Client: The target is a STAS/SEC14 domain-containing protein from Sphingobium, with this sequence: MAKFKVTYDAMNKLLELKLEGYWSMDDFRDYEAEMTAKHVQIIKQTRYYRVLSDARDFAVQSKEVGQAFESLFDPRRGEDFGRFAILVSSALNAIQAKHVSPHANVAVFTNEKEARTWLLEKGSLPG

The starting minibinder is: MSEEVKIEDLLELLDPIREGLKDYVKDPTPENNKKADEAVDDFFRTVEELGAKVDLEFVEKKLVIFLWGPEGPSKEEWKEFKEEFVKRAKEQ

This is the structural model for those sequences.
């Protein structure tokens, strides 16, 4: 059963994610592997790209999975990325998202149009 | 409405959050996720509706700590949290 879906829109340099449900660490590891594979493919074509993470059906996660996301967002991993929007449907999920991703290029939204507008603003990608 | 009355109303909305967090941490079903979500949404919506002057950053940080605790917040932890919430609101 799919816990996430990843698609890349090369025209807009936009990686679109749909995250669903309550994850085990095996689910997180599958996600991380897919994200790594997409990243490697995308950076062959562009230095920076945008991410929309649709987490409206994503449950509040365990400590273990939440901390794994926190580590993934750690800028000391040496990867630069463009704007990263996280779309949520509840205050508790927004709180969790902000906690794991307290970086200037990451923003949390409840409105999909606002998230997409922010991601596609002129000058939102370096260069 | 006086600031003291607003704080008292908000304190009553915190206890359903504790129950939702405890239930969710013990058993993370979709139903228990929704229970916790609704309690937290109700609290934050009410803060906005009342224009209450409270330390929301403090609340948000504590909620993550409780959510990621092994058993959810104990009665003593919750009492300490509510006392600090009131103290910070008076400092706003």
């Amino acid at each position: 059963m799919a816990k996430f879906k990843v698609t890349y829109d090369a025209m807009n340099k936009l990686l679109e994610l749909k995250l669903e449900g309550y994850w085990s660490m095996d689910d997180f590891r599958d996600y991380e592997a897919e994200m790594t594979a997409k990243h490697v493919q995308i950076i062959k074509q562009t230095r920076y790209y945008r991410v929309l993470s649709d987490a409206r059906d994503f449950a509040v996660q365990s400590k273990e999975v939440g901390q794994a996301f926190e580590s993934l967002f750690d800028p000391r991993r040496g990867e630069d990325f463009g704007r990263f929007a996280i779309l949520v449907s509840s205050a508790l999920n927004a709180i969790q998202a902000k906690h794991v991703s307290p970086h200037a290029n990451v923003a949390v939204f409840t409105n999909e149009k606002e998230a997409r507008t922010w991601l596609l603003e002129k000058g939102s990608l370096p260069g | 409405m006086s600031e003291e009355v607003k704080i008292e109303d908000l304190l009553e909305l915190l206890d359903p959050i504790r129950e939702g967090l405890k239930d969710y941490v013990k058993d993370p079903t979709p139903e228990n996720n929704k229970k916790a979500d609704e309690a937290v949404d109700d609290f934050f919506r009410t803060v906005e509706e009342l224009g209450a002057k409270v330390d929301l950053e403090f609340v948000e940080k504590k909620l993550v700590i409780f959510l990621w605790g092994p058993e959810g917040p104990s009665k003593e932890e919750w009492k300490e949290f509510k006392e600090e919430f009131v103290k910070r609101a008076k400092e706003q």

Consultant: All the structures and binding changes here come from computation rather than measurement.

Client: The first candidate has D41->L in the binder's second helix and W68->D in its third. What happens?

Consultant: There is a large predicted loss. W68 lies against the target's K63, G66, Q67, H99 and V100, whereas the short, charged aspartate only grazes H99. L41 gives up contact with target S90 and a hydrogen bond to the A91 backbone. Removing the big ring is a plausible cause, but the two replacements can't be separated. The starting design remains the baseline.

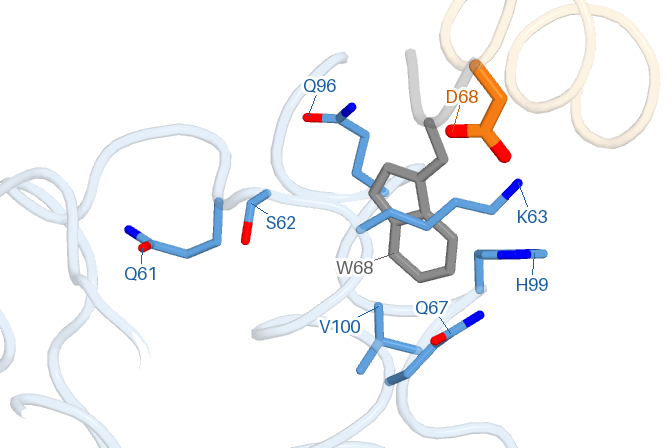
W68->D is shown near target K63, Q67, H99 and V100, with the old side chain gray, the new one orange and target residues blue. In every panel, a dashed line is a polar contact in that particular model; the description keeps to bonds found in a majority of the models.

Client: What about P28->D, in the loop after the binder's first helix?

Consultant: It is predicted to bind more weakly. Proline rests against the ring of target Y22, and aspartate hardly reaches it. The binder's Y24 also loses Y22, and its N33 loses target A59. Proline may both supply a nonpolar surface and hold the loop in shape, so it stays.

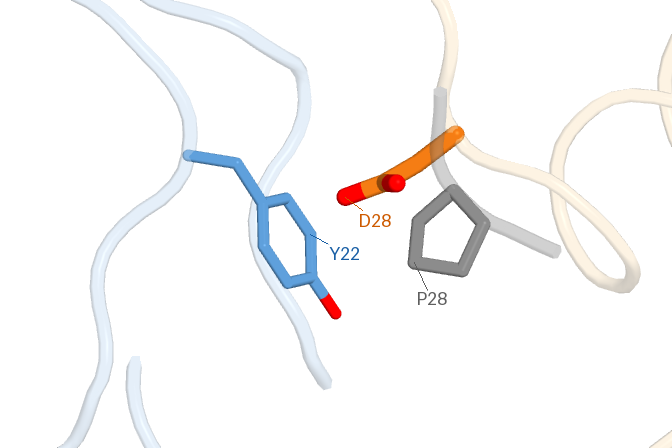
P28->D is shown beside target Y22.

Client: And P28->N together with D41->V?

Consultant: Predicted binding is essentially unchanged, and so is the baseline. N28 keeps contact with target Y22 and adds a hydrogen bond to it. V41 loses the bond to the target's A91 backbone, but binder D37 picks up bonds to the backbone of A91 and L92. These may offset the losses, which include binder N33's bond to target V60.

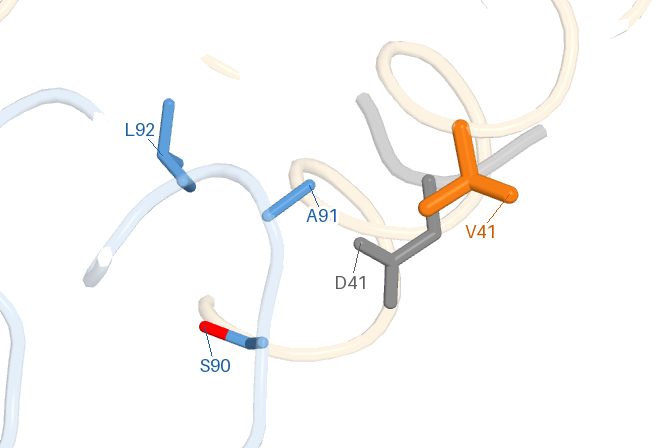
D41->V is shown with target S90, A91 and L92.

Client: How do V64->I and W68->Y fare, both in the third helix?

Consultant: They give a predicted gain and become part of the baseline. V64 touches only target H99, while isoleucine, one carbon larger, also reaches I95 and Q96. Tyrosine covers less of the target than tryptophan, but keeps K63 and forms a hydrogen bond with Q96. Better filling and the new bond could both help, though neither replacement can be credited alone.

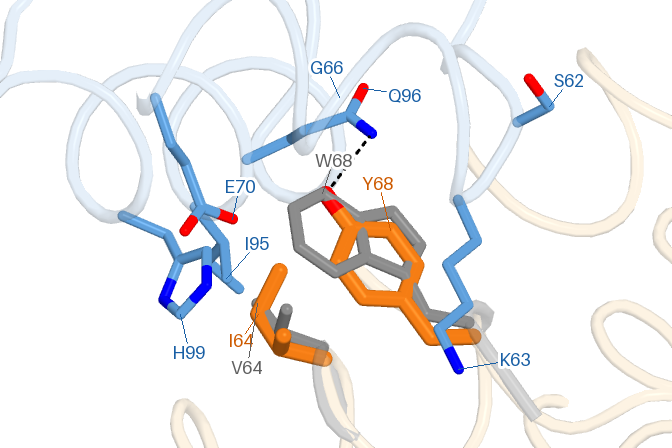
V64->I and W68->Y are shown with target K63, I95, Q96 and H99.

Client: What comes of V40->I, in the second helix, with Y68->S?

Consultant: The calculation strongly disfavors the pair, and it is dropped. In the baseline, V40 sits against target A91 and L92, and Y68 engages K63 and Q96. This candidate has no reliably placed complex, so its new contacts can't be described. Crowding at binder position 40 and the missing ring at 68 are both possible causes.

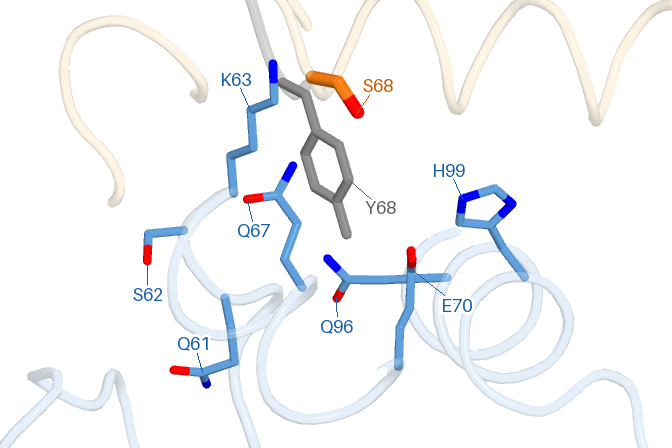
Y68->S is shown near target K63, Q96 and H99.

Client: What does N33->Q do in the second helix?

Consultant: It is predicted to boost binding. Like asparagine, glutamine touches target A59 and hydrogen-bonds to the V60 backbone. It also rests against V60 and bonds to target N93. The extra methylene seems to give the same amide a more useful reach. Q33 joins the baseline.

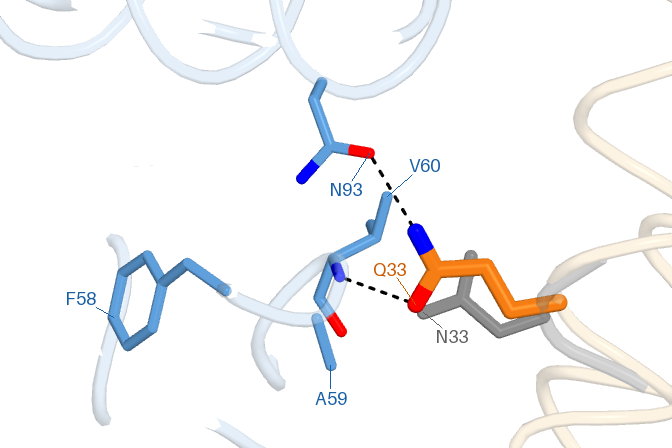
N33->Q is shown with target A59, V60 and N93.

Client: And D37->T, one turn further along?

Consultant: Predicted binding is improved, and T37 is carried forward. Aspartate touches and hydrogen-bonds to target S90. Threonine loses the bond but contacts both S90 and L92, and a neutral side chain with a methyl group probably suits that leucine better than a charge does. The gain comes even though binder Q33 loses its bond to target N93.

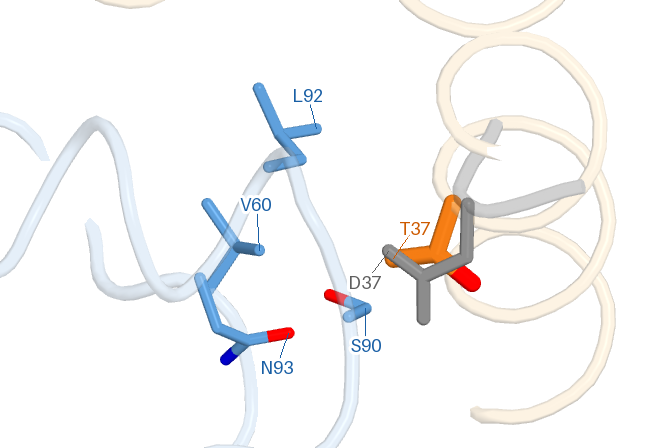
D37->T is shown with target S90, L92 and N93.

Client: Suppose T37->D and Y68->W restore two starting residues?

Consultant: That candidate is predicted to bind much more weakly. D37 regains its bond to target S90 but leaves L92. W68 spreads over target K63, G66, Q67, E70 and H99, yet lacks tyrosine's bond to Q96. Undoing T37 should cost something by itself, so tryptophan's share is uncertain, but its broader contact does not rescue the design. T37 and Y68 stay.

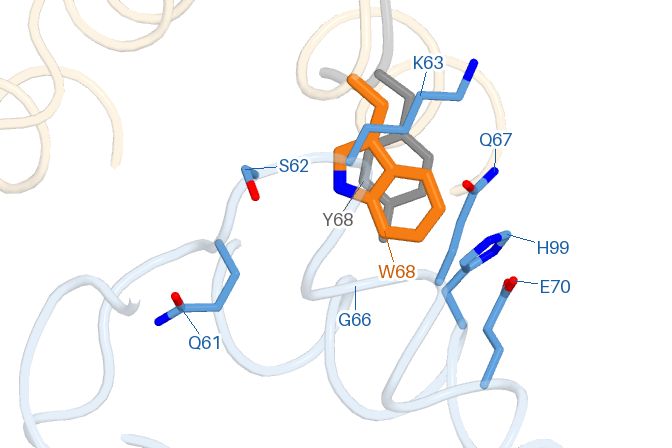
Y68->W is shown with target K63, G66, Q67, E70 and H99.

Client: How about E60->L, in the binder's third helix?

Consultant: The result is a predicted loss, so E60 is kept. Both side chains lie against target I95, and the contacts don't explain the difference. Glutamate's charge might complement the nearby target K98, but that is conjecture.

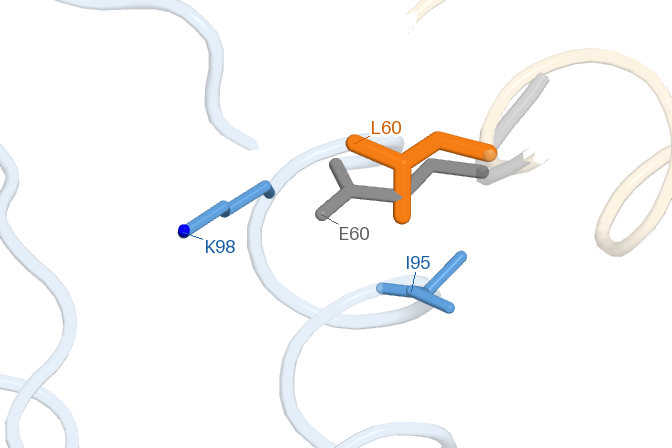
E60->L is shown with target I95 and K98.

Client: What if P28->Q is paired with V40->I?

Consultant: Predicted binding is sharply reduced, and neither is adopted. Q28 still touches target Y22, but binder Y24 no longer does. I40 keeps target L92 and loses A91, as though the larger side chain sits less well there. Either replacement could be responsible.

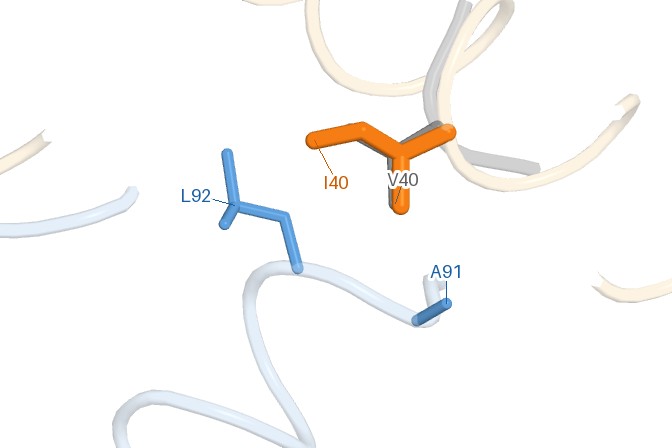
V40->I is shown with target A91 and L92.

Client: And P28->L alone?

Consultant: The calculation disfavors it. Leucine makes only glancing contact with target Y22, where proline sits against the ring. Being nonpolar is apparently not enough, and the fit of the side chain or loop may matter more. The baseline keeps P28.

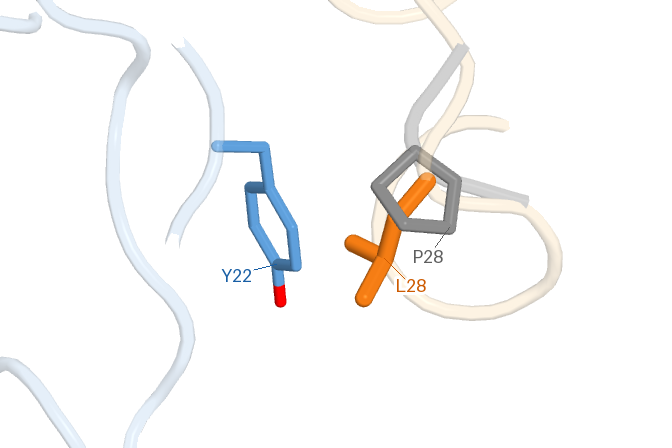
P28->L is shown beside target Y22.

Client: What does V40->F do by itself?

Consultant: It is predicted to diminish binding greatly, so V40 stays. Phenylalanine keeps target L92 and reaches I95, but loses A91, as isoleucine does. This single replacement suggests that there is little room here, and it makes V40->I a stronger suspect in both candidates that carry it.

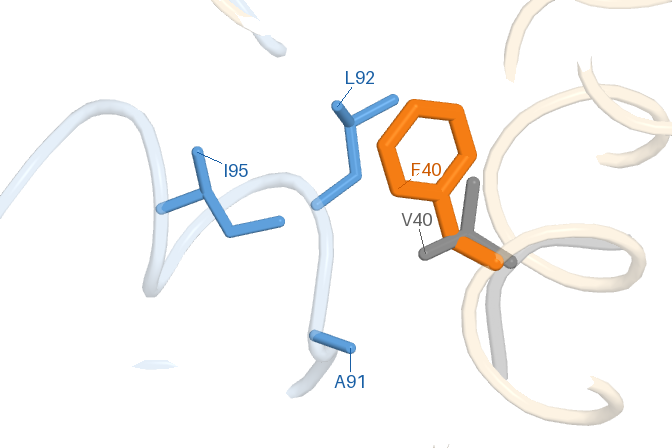
V40->F is shown with target A91, L92 and I95.

Client: What about Y24->F, in the first helix, with Q33->F?

Consultant: This pair is predicted to bind more weakly and is set aside. F24 still touches target Y22 and V60 but, lacking the hydroxyl, makes no hydrogen bond to the V60 backbone. Q33 touches only target A59 in the current baseline, and F33 adds V60 and N93. However, binder V40 and F44 both lose target A91. The missing bond or a shift caused by the new ring could account for the result.

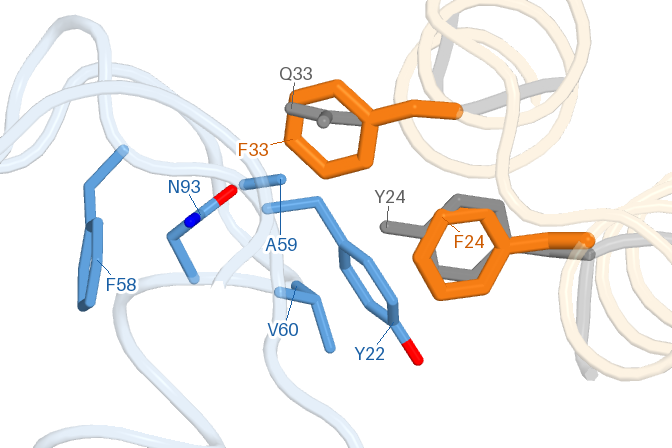
Y24->F and Q33->F are shown with target Y22, A59, V60 and N93.

Client: How do I64->A and Y68->R fare together?

Consultant: They bring a large predicted loss, leaving the baseline as it is. Alanine keeps target H99 but is too short for I95 and Q96. Arginine forms a salt bridge with target E70 and a hydrogen bond with H99, while giving up K63 and the bond to Q96. The new polar contacts seem not to repay what the two positions lose.

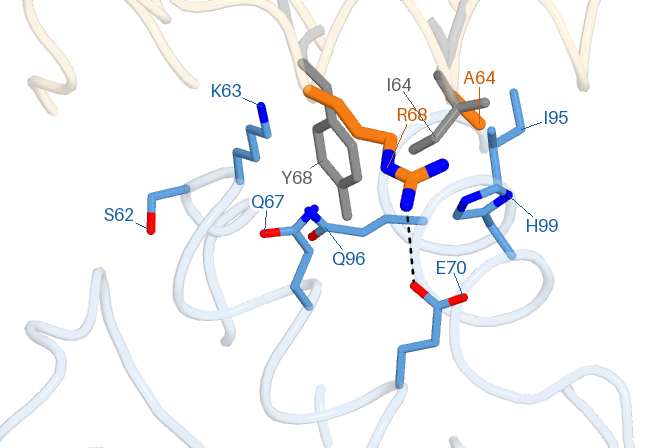
I64->A and Y68->R are shown with target K63, E70, I95, Q96 and H99.

Client: And A36->L, in the second helix?

Consultant: It leaves predicted binding about level. Alanine just brushes target L92 and leucine makes fuller contact, but binder V40 loses target A91. One contact may simply be traded for another, and A36 remains.

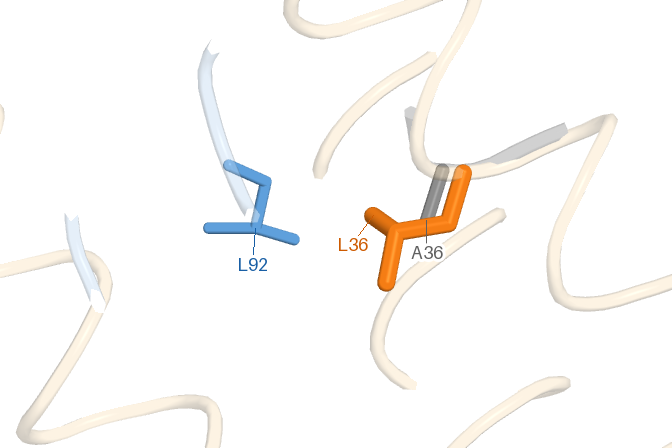
A36->L is shown beside target L92.

Client: What does Y24->H do?

Consultant: The calculation shows no clear preference, and Y24 is retained. Histidine, like tyrosine, touches target Y22 and V60 and hydrogen-bonds to the V60 backbone. That suggests either ring can serve, since each carries a hydrogen-bond donor.

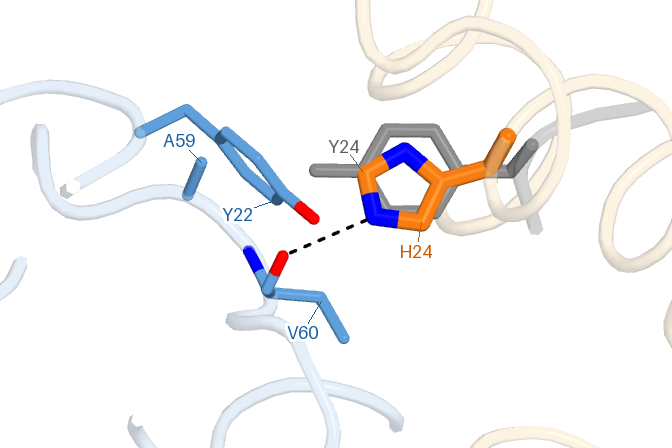
Y24->H is shown with target Y22, A59 and V60.

Client: Which design is best overall?

Consultant: The one carrying N33->Q, D37->T, V64->I and W68->Y. It is predicted to bind much more tightly than the start, and its interface is modelled with confidence. Its sequence is: MSEEVKIEDLLELLDPIREGLKDYVKDPTPENQKKATEAVDDFFRTVEELGAKVDLEFVEKKLIIFLYGPEGPSKEEWKEFKEEFVKRAKEQ

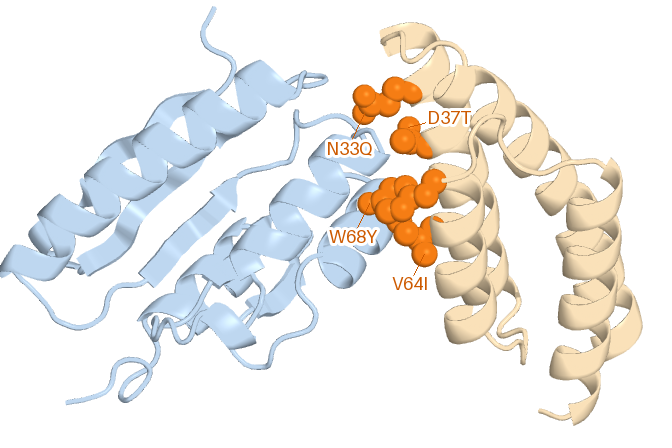
The whole final complex is shown with the target pale blue, the binder pale orange and the side chains that differ from the start as orange spheres.

Client: So what does this target want from a binder?

Consultant: Near target Y22, A59 and V60, the predictions favor a hydrogen-bonding ring at binder position 24, either tyrosine or histidine, and glutamine over asparagine at 33. Proline at 28 does better than aspartate or leucine, while asparagine is tolerated in the one pairing tried.

Against target S90, A91 and L92, they favor a small, neutral threonine at binder position 37 and a compact valine at 40. Binder D41 bonds to the target backbone here, but appears replaceable in at least one combination.

Along the target helix bearing I95, Q96 and H99, they favor isoleucine at binder position 64 together with tyrosine at 68, which bonds to Q96 and also touches target K63. Glutamate is preferred to leucine at 60. Binder F44, against target A91 and I95, and L67, against target V60, add nonpolar contact but are never varied.

The predictions argue against enlarging binder position 40. Aspartate, serine or arginine at 68 also looks risky, although each comes with a second replacement. Extra contacts alone are a poor guide, since the favored replacements are modest changes in length, shape or polarity.